Target: GNAT family N-acetyltransferase, from the Terrabacteria group.

Target sequence: MTFTPLVTERLVLRPFTEDDAEDFALRRSDPDTAAYQAWRVPYSVERALALIQDVARKDGPTPGGWYQLDVERRADGMTVGDVAVYLHEHGHTAEIGYTLHTWARRKGYATEAAAALIEHLITVHGVHRIEASTHPQNIRSIRVLERLGFQQEGVKREAYWVEDEVSDDAFFGLLARDWQARGEALAV

Starting minibinder: MLKGRKFKTIDEFIKALFRDIAEFLQELLYKTKDKKLRKKLVEMIFEIYAFLYRNFPKNNRKN

Computed backbone of the complex, before any changes:
């Protein structure tokens, strides 16, 4: 009945608890975090708690819905960010996202967390293709996607709306077979 | 002190100062056990983020 946490060298990707709501709201309220994202600032603790309670009704990714995990640092138990996944209704395609605290950036945490999520989606859910999208100027996010082996497939002009604001949307794809071949070539 | 950083304008200094304060308050928040103090620290950080958001937009986010 519960999601088994994903453990990496430095991180644990675990289900949210209600105790995560304040940190989640603070993270989403940082203007640098929100600069290229789909939410408005300030992001209330009430909104964070509602999202966490909704996700807590699930024990993992399910077709046609979003799931999210807290990214906890093993060394000290501090939350560094979160990852999200949308599993398409047919179950063959997933979309992923990740958000770090500003102070947690440039340490490889996003790459490490996303890699664990990708591996889980491919091996446990049998996902054929993983997608991601981001603002074309979000260079940090694009570098993470490139390190993970995503290929940019285009830019949709003025396709992404948050209320009355619009932005371009760069989109990326990763095939399970390419991920698996990369892992076998790097086997240590 | 702002860690020896140099700023071209007073506006850049103000932005950097408040980002440093928010980061420091978050460090204190992780160490604080008093529930009332924790709540006040959270409120202060939210207020700093709101100030930064409204006064130093990175893109066309002026609403």
């Amino acid at each position: 009945m519960t999601f088994t946490p994903l453990v990496t060298e430095r991180l644990v990707l675990r289900p949210f608890t209600e105790d995560d709501a304040e940190d989640f709201a603070l993270r989403r309220s940082d203007p640098d975090t929100a600069a290229y994202q789909a939410w408005r600032v300030p992001y209330s603790v009430e909104r964070a708690l509602a999202l966490i309670q909704d996700v807590a009704r699930k024990d993992g990714p399910t077709p046609g819905g979003w799931y999210q995990l807290d990214v906890e640092r093993r060394a000290d138990g501090m939350t560094v960010g979160d990852v999200a996944v949308y599993l398409h209704e047919h179950g063959h395609t997933a979309e992923i996202g990740y958000t770090l605290h500003t102070w947690a950036r440039r340490k490889g945490y996003a790459t490490e967390a996303a890699a664990a999520l990708i591996e889980h989606l491919i091996t446990v859910h049998g996902v054929h293709r993983i997608e991601a999208s981001t603002h074309p100027q979000n260079i940090r996010s694009i570098r993470v996607l490139e390190r993970l082996g995503f290929q940019q497939e285009g830019v949709k002009r003025e396709a992404y709306w948050v209320e009355d604001e619009v932005s371009d949307d760069a989109f990326f794809g990763l095939l399970a077979r390419d991920w698996q071949a990369r892992g076998e070539a790097l086997a240590v | 002190m702002l860690k020896g950083r140099k700023f071209k304008t007073i506006d850049e200094f103000i932005k950097a100062l408040f980002r440093d304060i928010a980061e420091f308050l978050q460090e204190l928040l992780y160490k604080t056990k008093d529930k009332k103090l924790r709540k006040k620290l959270v409120e202060m950080i939210f207020e700093i983020y709101a100030f930064l958001y409204r006064n130093f937009p990175k893109n066309n986010r002026k609403n």

None of these binders was made or assayed, and all structures and binding outcomes are predictions.

## Candidate 1: Asn63Asp

The binder with Asn63Asp was predicted to be about as strong a hit as the incumbent, at this point the starting design. Position 63 was the binder's last residue, at the end of a loop, and neither side chain kept a steady contact with the target. The added negative charge apparently had nothing to act on, and the edit was dropped.

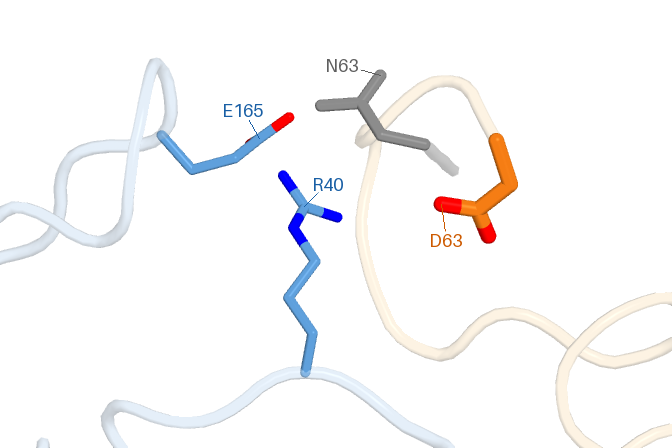
Asn63Asp near target Arg40 and Glu165, with the old side chain in gray, the new one in orange and target residues in blue. Each close-up shows one of several predicted models, with close polar atoms joined by dashes; the text goes by what most predictions agree on, which may be fewer bonds.

## Candidate 2: Phe46Glu

When it came to Phe46Glu, predicted binding got worse. Phe46, on the binder's second helix, had rested against target Ala25, Leu26, Ser29 and Val45. With glutamate there, the binder could not be placed reliably, so its new contacts were unknown. A carboxylate is costly to strip of water and was probably a poor substitute for a ring on this largely nonpolar patch. Phe46 stayed.

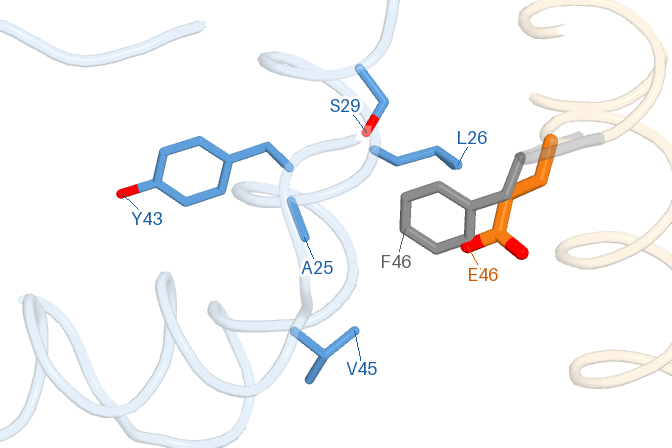
Phe46Glu with target Ala25, Leu26, Ser29, Tyr43 and Val45.

## Candidate 3: Tyr30Arg

The modeled complex suggested that Tyr30Arg left binding much as it was in the incumbent. Tyr30, on the binder's first helix, had hydrogen-bonded to target Asp23 and lain against Met78 and Trp103. Arginine lost the hydrogen bond but still reached both nonpolar side chains, while binder Val42 gained contact with target Glu22. Either the bond contributed little or the added packing offset its loss. The edit was not kept.

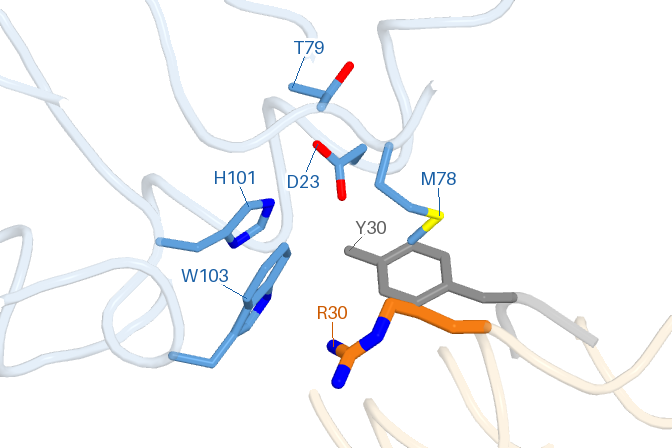
Tyr30Arg with target Asp23, Met78, Thr79, His101 and Trp103.

## Candidate 4: Gln26Phe

Predicted affinity for the Gln26Phe variant went up. On the binder's first helix, Gln26 had only grazed target His101 and Trp103. Phenylalanine settled against both and also reached the target's Leu26. A broad hydrophobic ring suits a site lined by two aromatic residues and a leucine, and filling it likely outweighed the contact that binder Tyr30 lost with Trp103. This candidate became the incumbent.

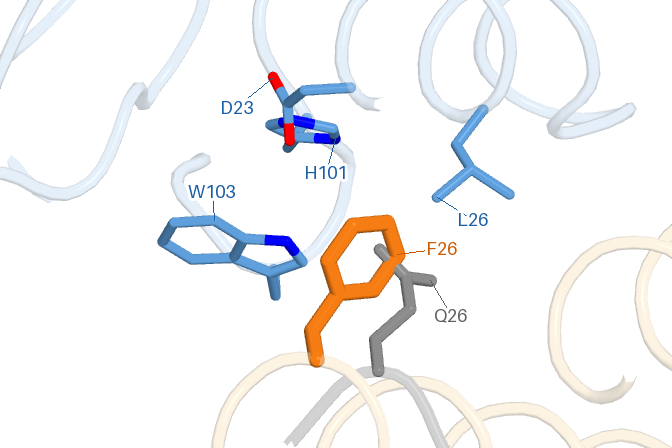
Gln26Phe with target Asp23, Leu26, His101 and Trp103.

## Candidate 5: Phe46Tyr

The binder with Phe46Tyr was predicted to be a stronger hit than the incumbent. Tyrosine kept the ring's contacts with target Leu26, Ser29 and Val45, exchanged Ala25 for Pro42, and hydrogen-bonded to the backbone of target Tyr43 and Val45. Farther along the interface, target Glu22 gained a salt bridge with binder Arg38 and packing from binder Val42.

The hydroxyl plausibly helped by finding backbone partners while the ring still covered the nonpolar surface. Glutamate had offered polar atoms without that cover. Tyr46 was carried forward alongside Phe26.

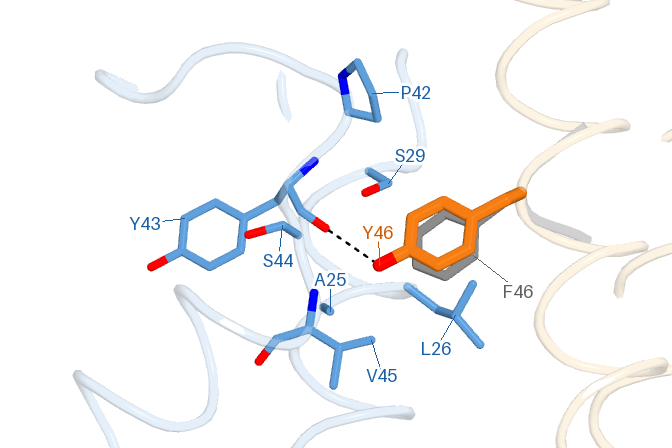
Phe46Tyr with target Ala25, Leu26, Ser29, Pro42, Tyr43, Ser44 and Val45.

## Candidate 6: Tyr49Lys

With Tyr49Lys, predicted binding got much worse. Tyr49, about one turn beyond Tyr46 on the binder's second helix, had lain across target Ser29, Asp30 and Pro31. The lysine variant gave no trustworthy bound arrangement. Although a positive charge might seem suited to Asp30, a thin, flexible chain probably could not replace the flat face that a ring presents to proline. The incumbent stood.

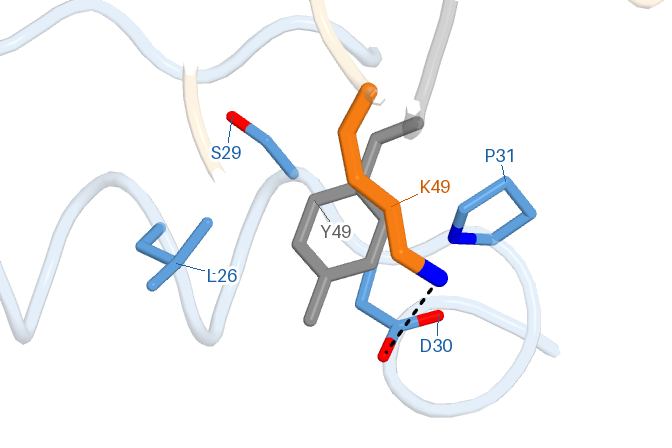
Tyr49Lys with target Leu26, Ser29, Asp30 and Pro31.

## Candidate 7: Phe26Val

The modeled complex suggested that Phe26Val loosened binding greatly relative to the incumbent. Where the binder's phenylalanine had engaged target Leu26, His101 and Trp103, valine only brushed Trp103, and the binder shifted on the target. Binder Tyr30 gained packing and a hydrogen bond with Trp103, but binder Glu23 lost its contact with that residue, and binder Val42 came away from target Glu22 and Leu26. Hydrophobicity alone seemed insufficient here, as valine lacked the ring's reach. Phe26 was retained.

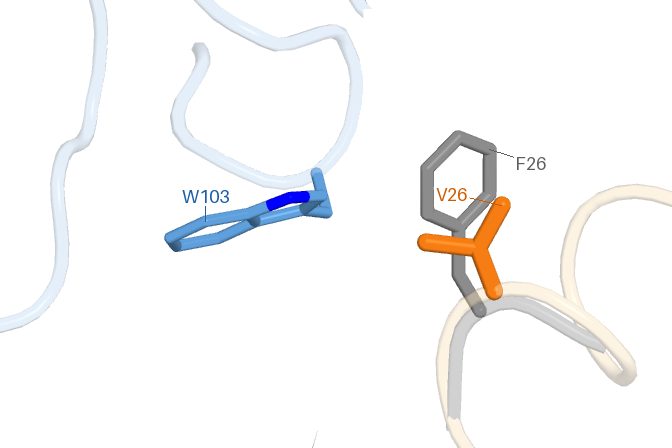
Phe26Val beside target Trp103, with the old binder laid onto the new pose.

## Candidate 8: Tyr49His

Predicted affinity for the Tyr49His variant fell sharply. The tyrosine's contacts with target Ser29, Asp30 and Pro31 gave way to a complex too uncertain to interpret. Histidine is aromatic but smaller and more polar than tyrosine, so the site appeared to need a larger, more hydrophobic ring. The edit was discarded.

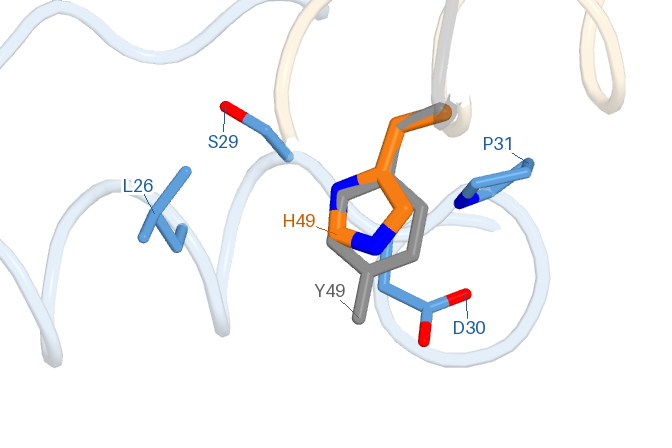
Tyr49His with target Leu26, Ser29, Asp30 and Pro31.

## Candidate 9: Glu23Arg

The binder with Glu23Arg was a comparable hit to the incumbent in the prediction. At this position on the binder's first helix, both glutamate and arginine leaned on target Trp103. The indifference to charge reversal suggested that the contact relied on the carbon portion that both side chains have. Glu23 remained for the next candidate.

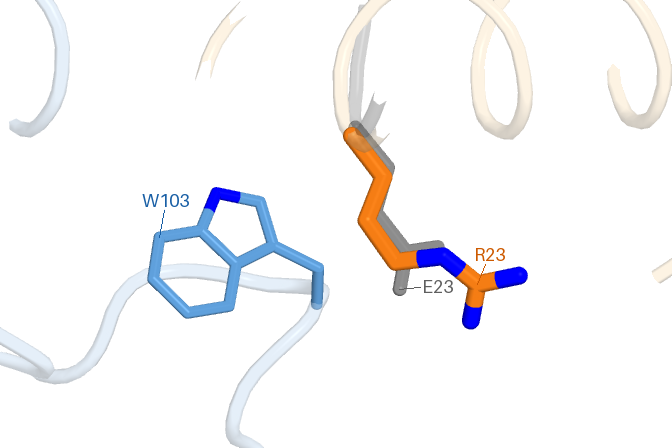
Glu23Arg beside target Trp103.

## Candidate 10: Arg61Tyr

As for Arg61Tyr, predicted binding stayed about where it was. Arg61, in the binder's C-terminal loop, had made only glancing contact with target Glu165, Val166 and Ser167. Tyrosine lay against target His135 and Gln137 instead. The new packing brought no clear benefit, perhaps because holding a flexible tail in place costs about as much as such a contact returns. The incumbent was unchanged.

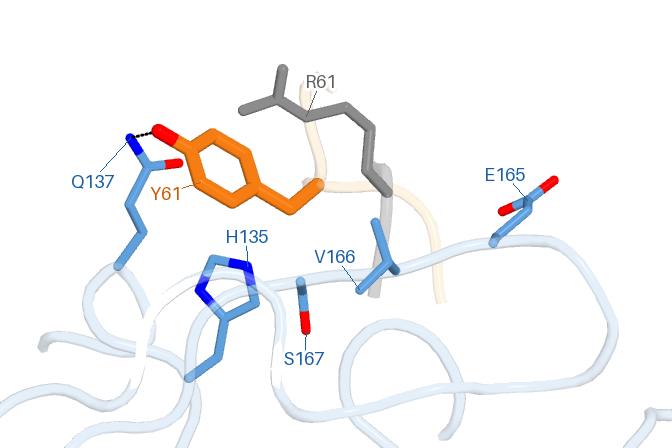
Arg61Tyr with target His135, Gln137, Glu165, Val166 and Ser167.

## Candidate 11: Glu23Phe and Tyr30His

The modeled complex suggested that Glu23Phe and Tyr30His together tightened binding relative to the incumbent. Both sat on the binder's first helix. Phe23 took over glutamate's contact with target Trp103, offering an aromatic face to the indole. In the incumbent, binder Tyr30 had hydrogen-bonded to the backbone of target Asp76 and touched Asp76, Gly77 and Met78. The smaller histidine preserved that bond and the packing with Gly77 and Met78.

Better burial of Trp103 and a neater fit against the loop were both possible explanations. Neither edit was tried alone, so the gain belonged to the pair, and both were carried forward.

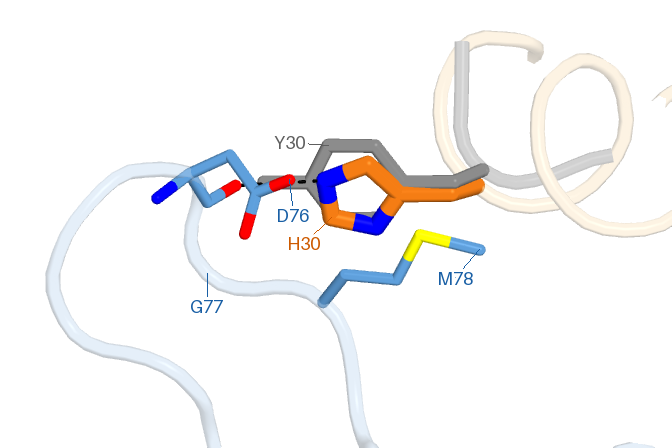
Tyr30His with target Asp76, Gly77 and Met78.

## Candidate 12: Tyr49Ser

Predicted affinity for the Tyr49Ser variant dropped steeply. In the new incumbent, binder Tyr49 hydrogen-bonded to target Asp30 as well as covering Ser29, Asp30 and Pro31. The serine variant had no dependable placement on the target. Serine has a hydroxyl but little length or surface, and like lysine and histidine it presumably could not stand in for the full phenol ring. Tyr49 was kept.

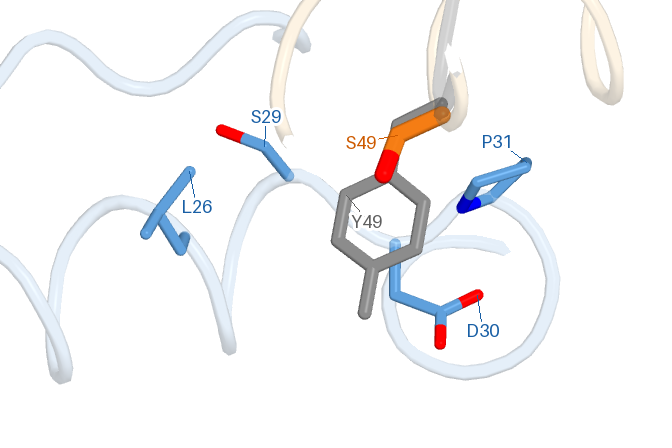
Tyr49Ser with target Leu26, Ser29, Asp30 and Pro31, with the variant laid onto the earlier design's pose.

## Candidate 13: Phe26Pro

The binder with Phe26Pro was predicted to be a far weaker hit than the incumbent. Proline lost target His101 and only skimmed target Leu26 and Trp103, and the binder moved. Binder Phe23, Tyr49 and Lys58 picked up contacts with target Thr102, Leu26 and Ala35, respectively. However, binder Arg19 lost its hydrogen bond to target Thr102, while binder His30 and Tyr46 lost their packing on target Gly77 and Val45, respectively.

Like valine, proline probably left the site underfilled. Lacking a backbone amide hydrogen, it may also have strained the helix. The edit was rejected.

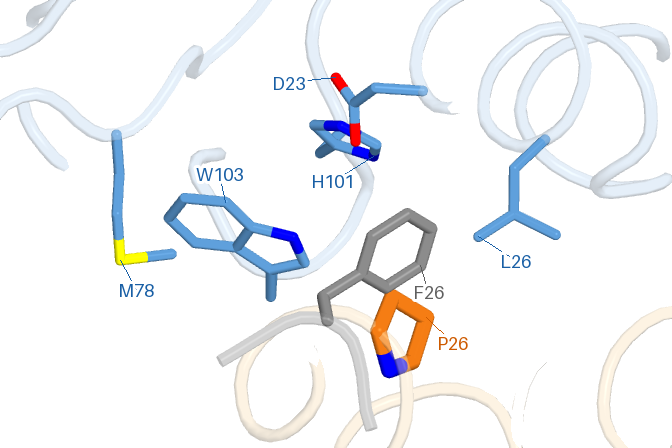
Phe26Pro with target Asp23, Leu26, Met78, His101 and Trp103.

## Candidate 14: Lys62His

When it came to Lys62His, predicted binding hardly moved. In the binder's C-terminal loop, histidine rested against target Glu165, which lysine had scarcely reached. Meanwhile, binder Lys58 came close to the similarly charged target Arg140. The packing and repulsion may have canceled, or the tail may have mattered little. The edit was not adopted.

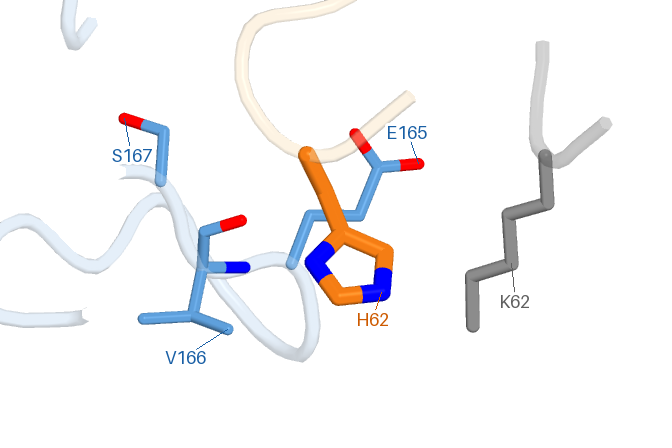
Lys62His with target Glu165, Val166 and Ser167, with the old binder laid onto the new pose.

## Candidate 15: Tyr53Ala and Asn60Ser

The modeled complex suggested that Tyr53Ala with Asn60Ser made little difference to binding. Tyr53, on the binder's second helix, had touched target Pro31 and Val41, and alanine kept only Pro31. In the binder's tail, Asn60 had been loosely near target Pro31, Ala35 and Glu165, whereas serine hydrogen-bonded to the backbone of Ala35. The ring may have been dispensable, or the new bond may have masked its loss. Neither edit was kept.

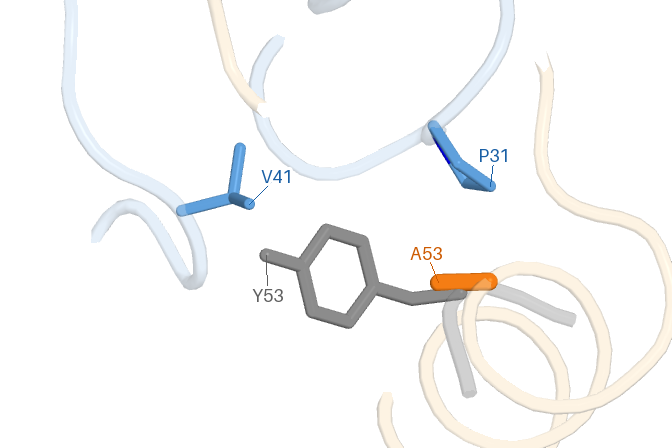
Tyr53Ala with target Pro31 and Val41.

## The resulting design

The best design was candidate 11, carrying Glu23Phe, Gln26Phe, Tyr30His and Phe46Tyr. It was predicted to bind far better than the starting design, with a confidently modeled interface.

Final sequence: MLKGRKFKTIDEFIKALFRDIAFFLFELLHKTKDKKLRKKLVEMIYEIYAFLYRNFPKNNRKN

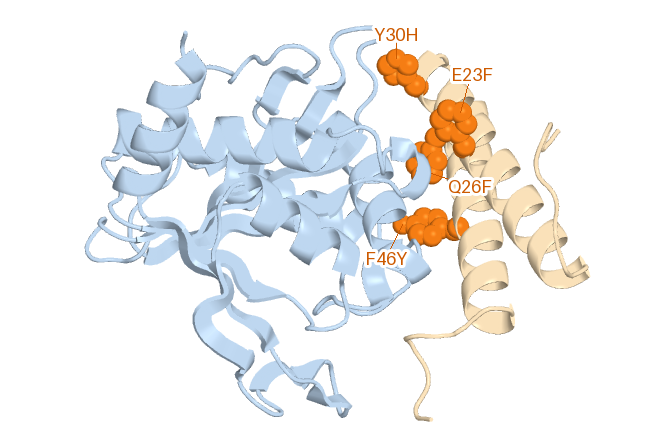
The whole final complex, with the target in pale blue, the binder in pale orange and the side chains that differ from the start as orange spheres.

## What the target wanted

The predictions favored large rings at three binder positions. Phenylalanine at 26 filled the site formed by target Leu26, His101 and Trp103. Tyrosine at 46 combined nonpolar packing with hydrogen bonds to the backbone of target Tyr43 and Val45. Tyrosine at 49 covered target Ser29 through Pro31 and hydrogen-bonded to Asp30.

Binder positions 23 and 30 were more tolerant, with the predictions favoring the pairing of Phe23 on target Trp103 and His30 on the target's Asp76 to Met78 loop. Supporting contacts, never edited directly, included binder Val42 and Ile45 on target Leu26, and salt bridges from binder Arg19 to target Asp30 and Asp32 and from binder Arg38 to target Glu22.

The choices to avoid, by these predictions, were valine or proline at binder position 26, glutamate at 46, and lysine, histidine or serine at 49. Edits to the C-terminal tail brought no clear predicted gain, even when they added contacts.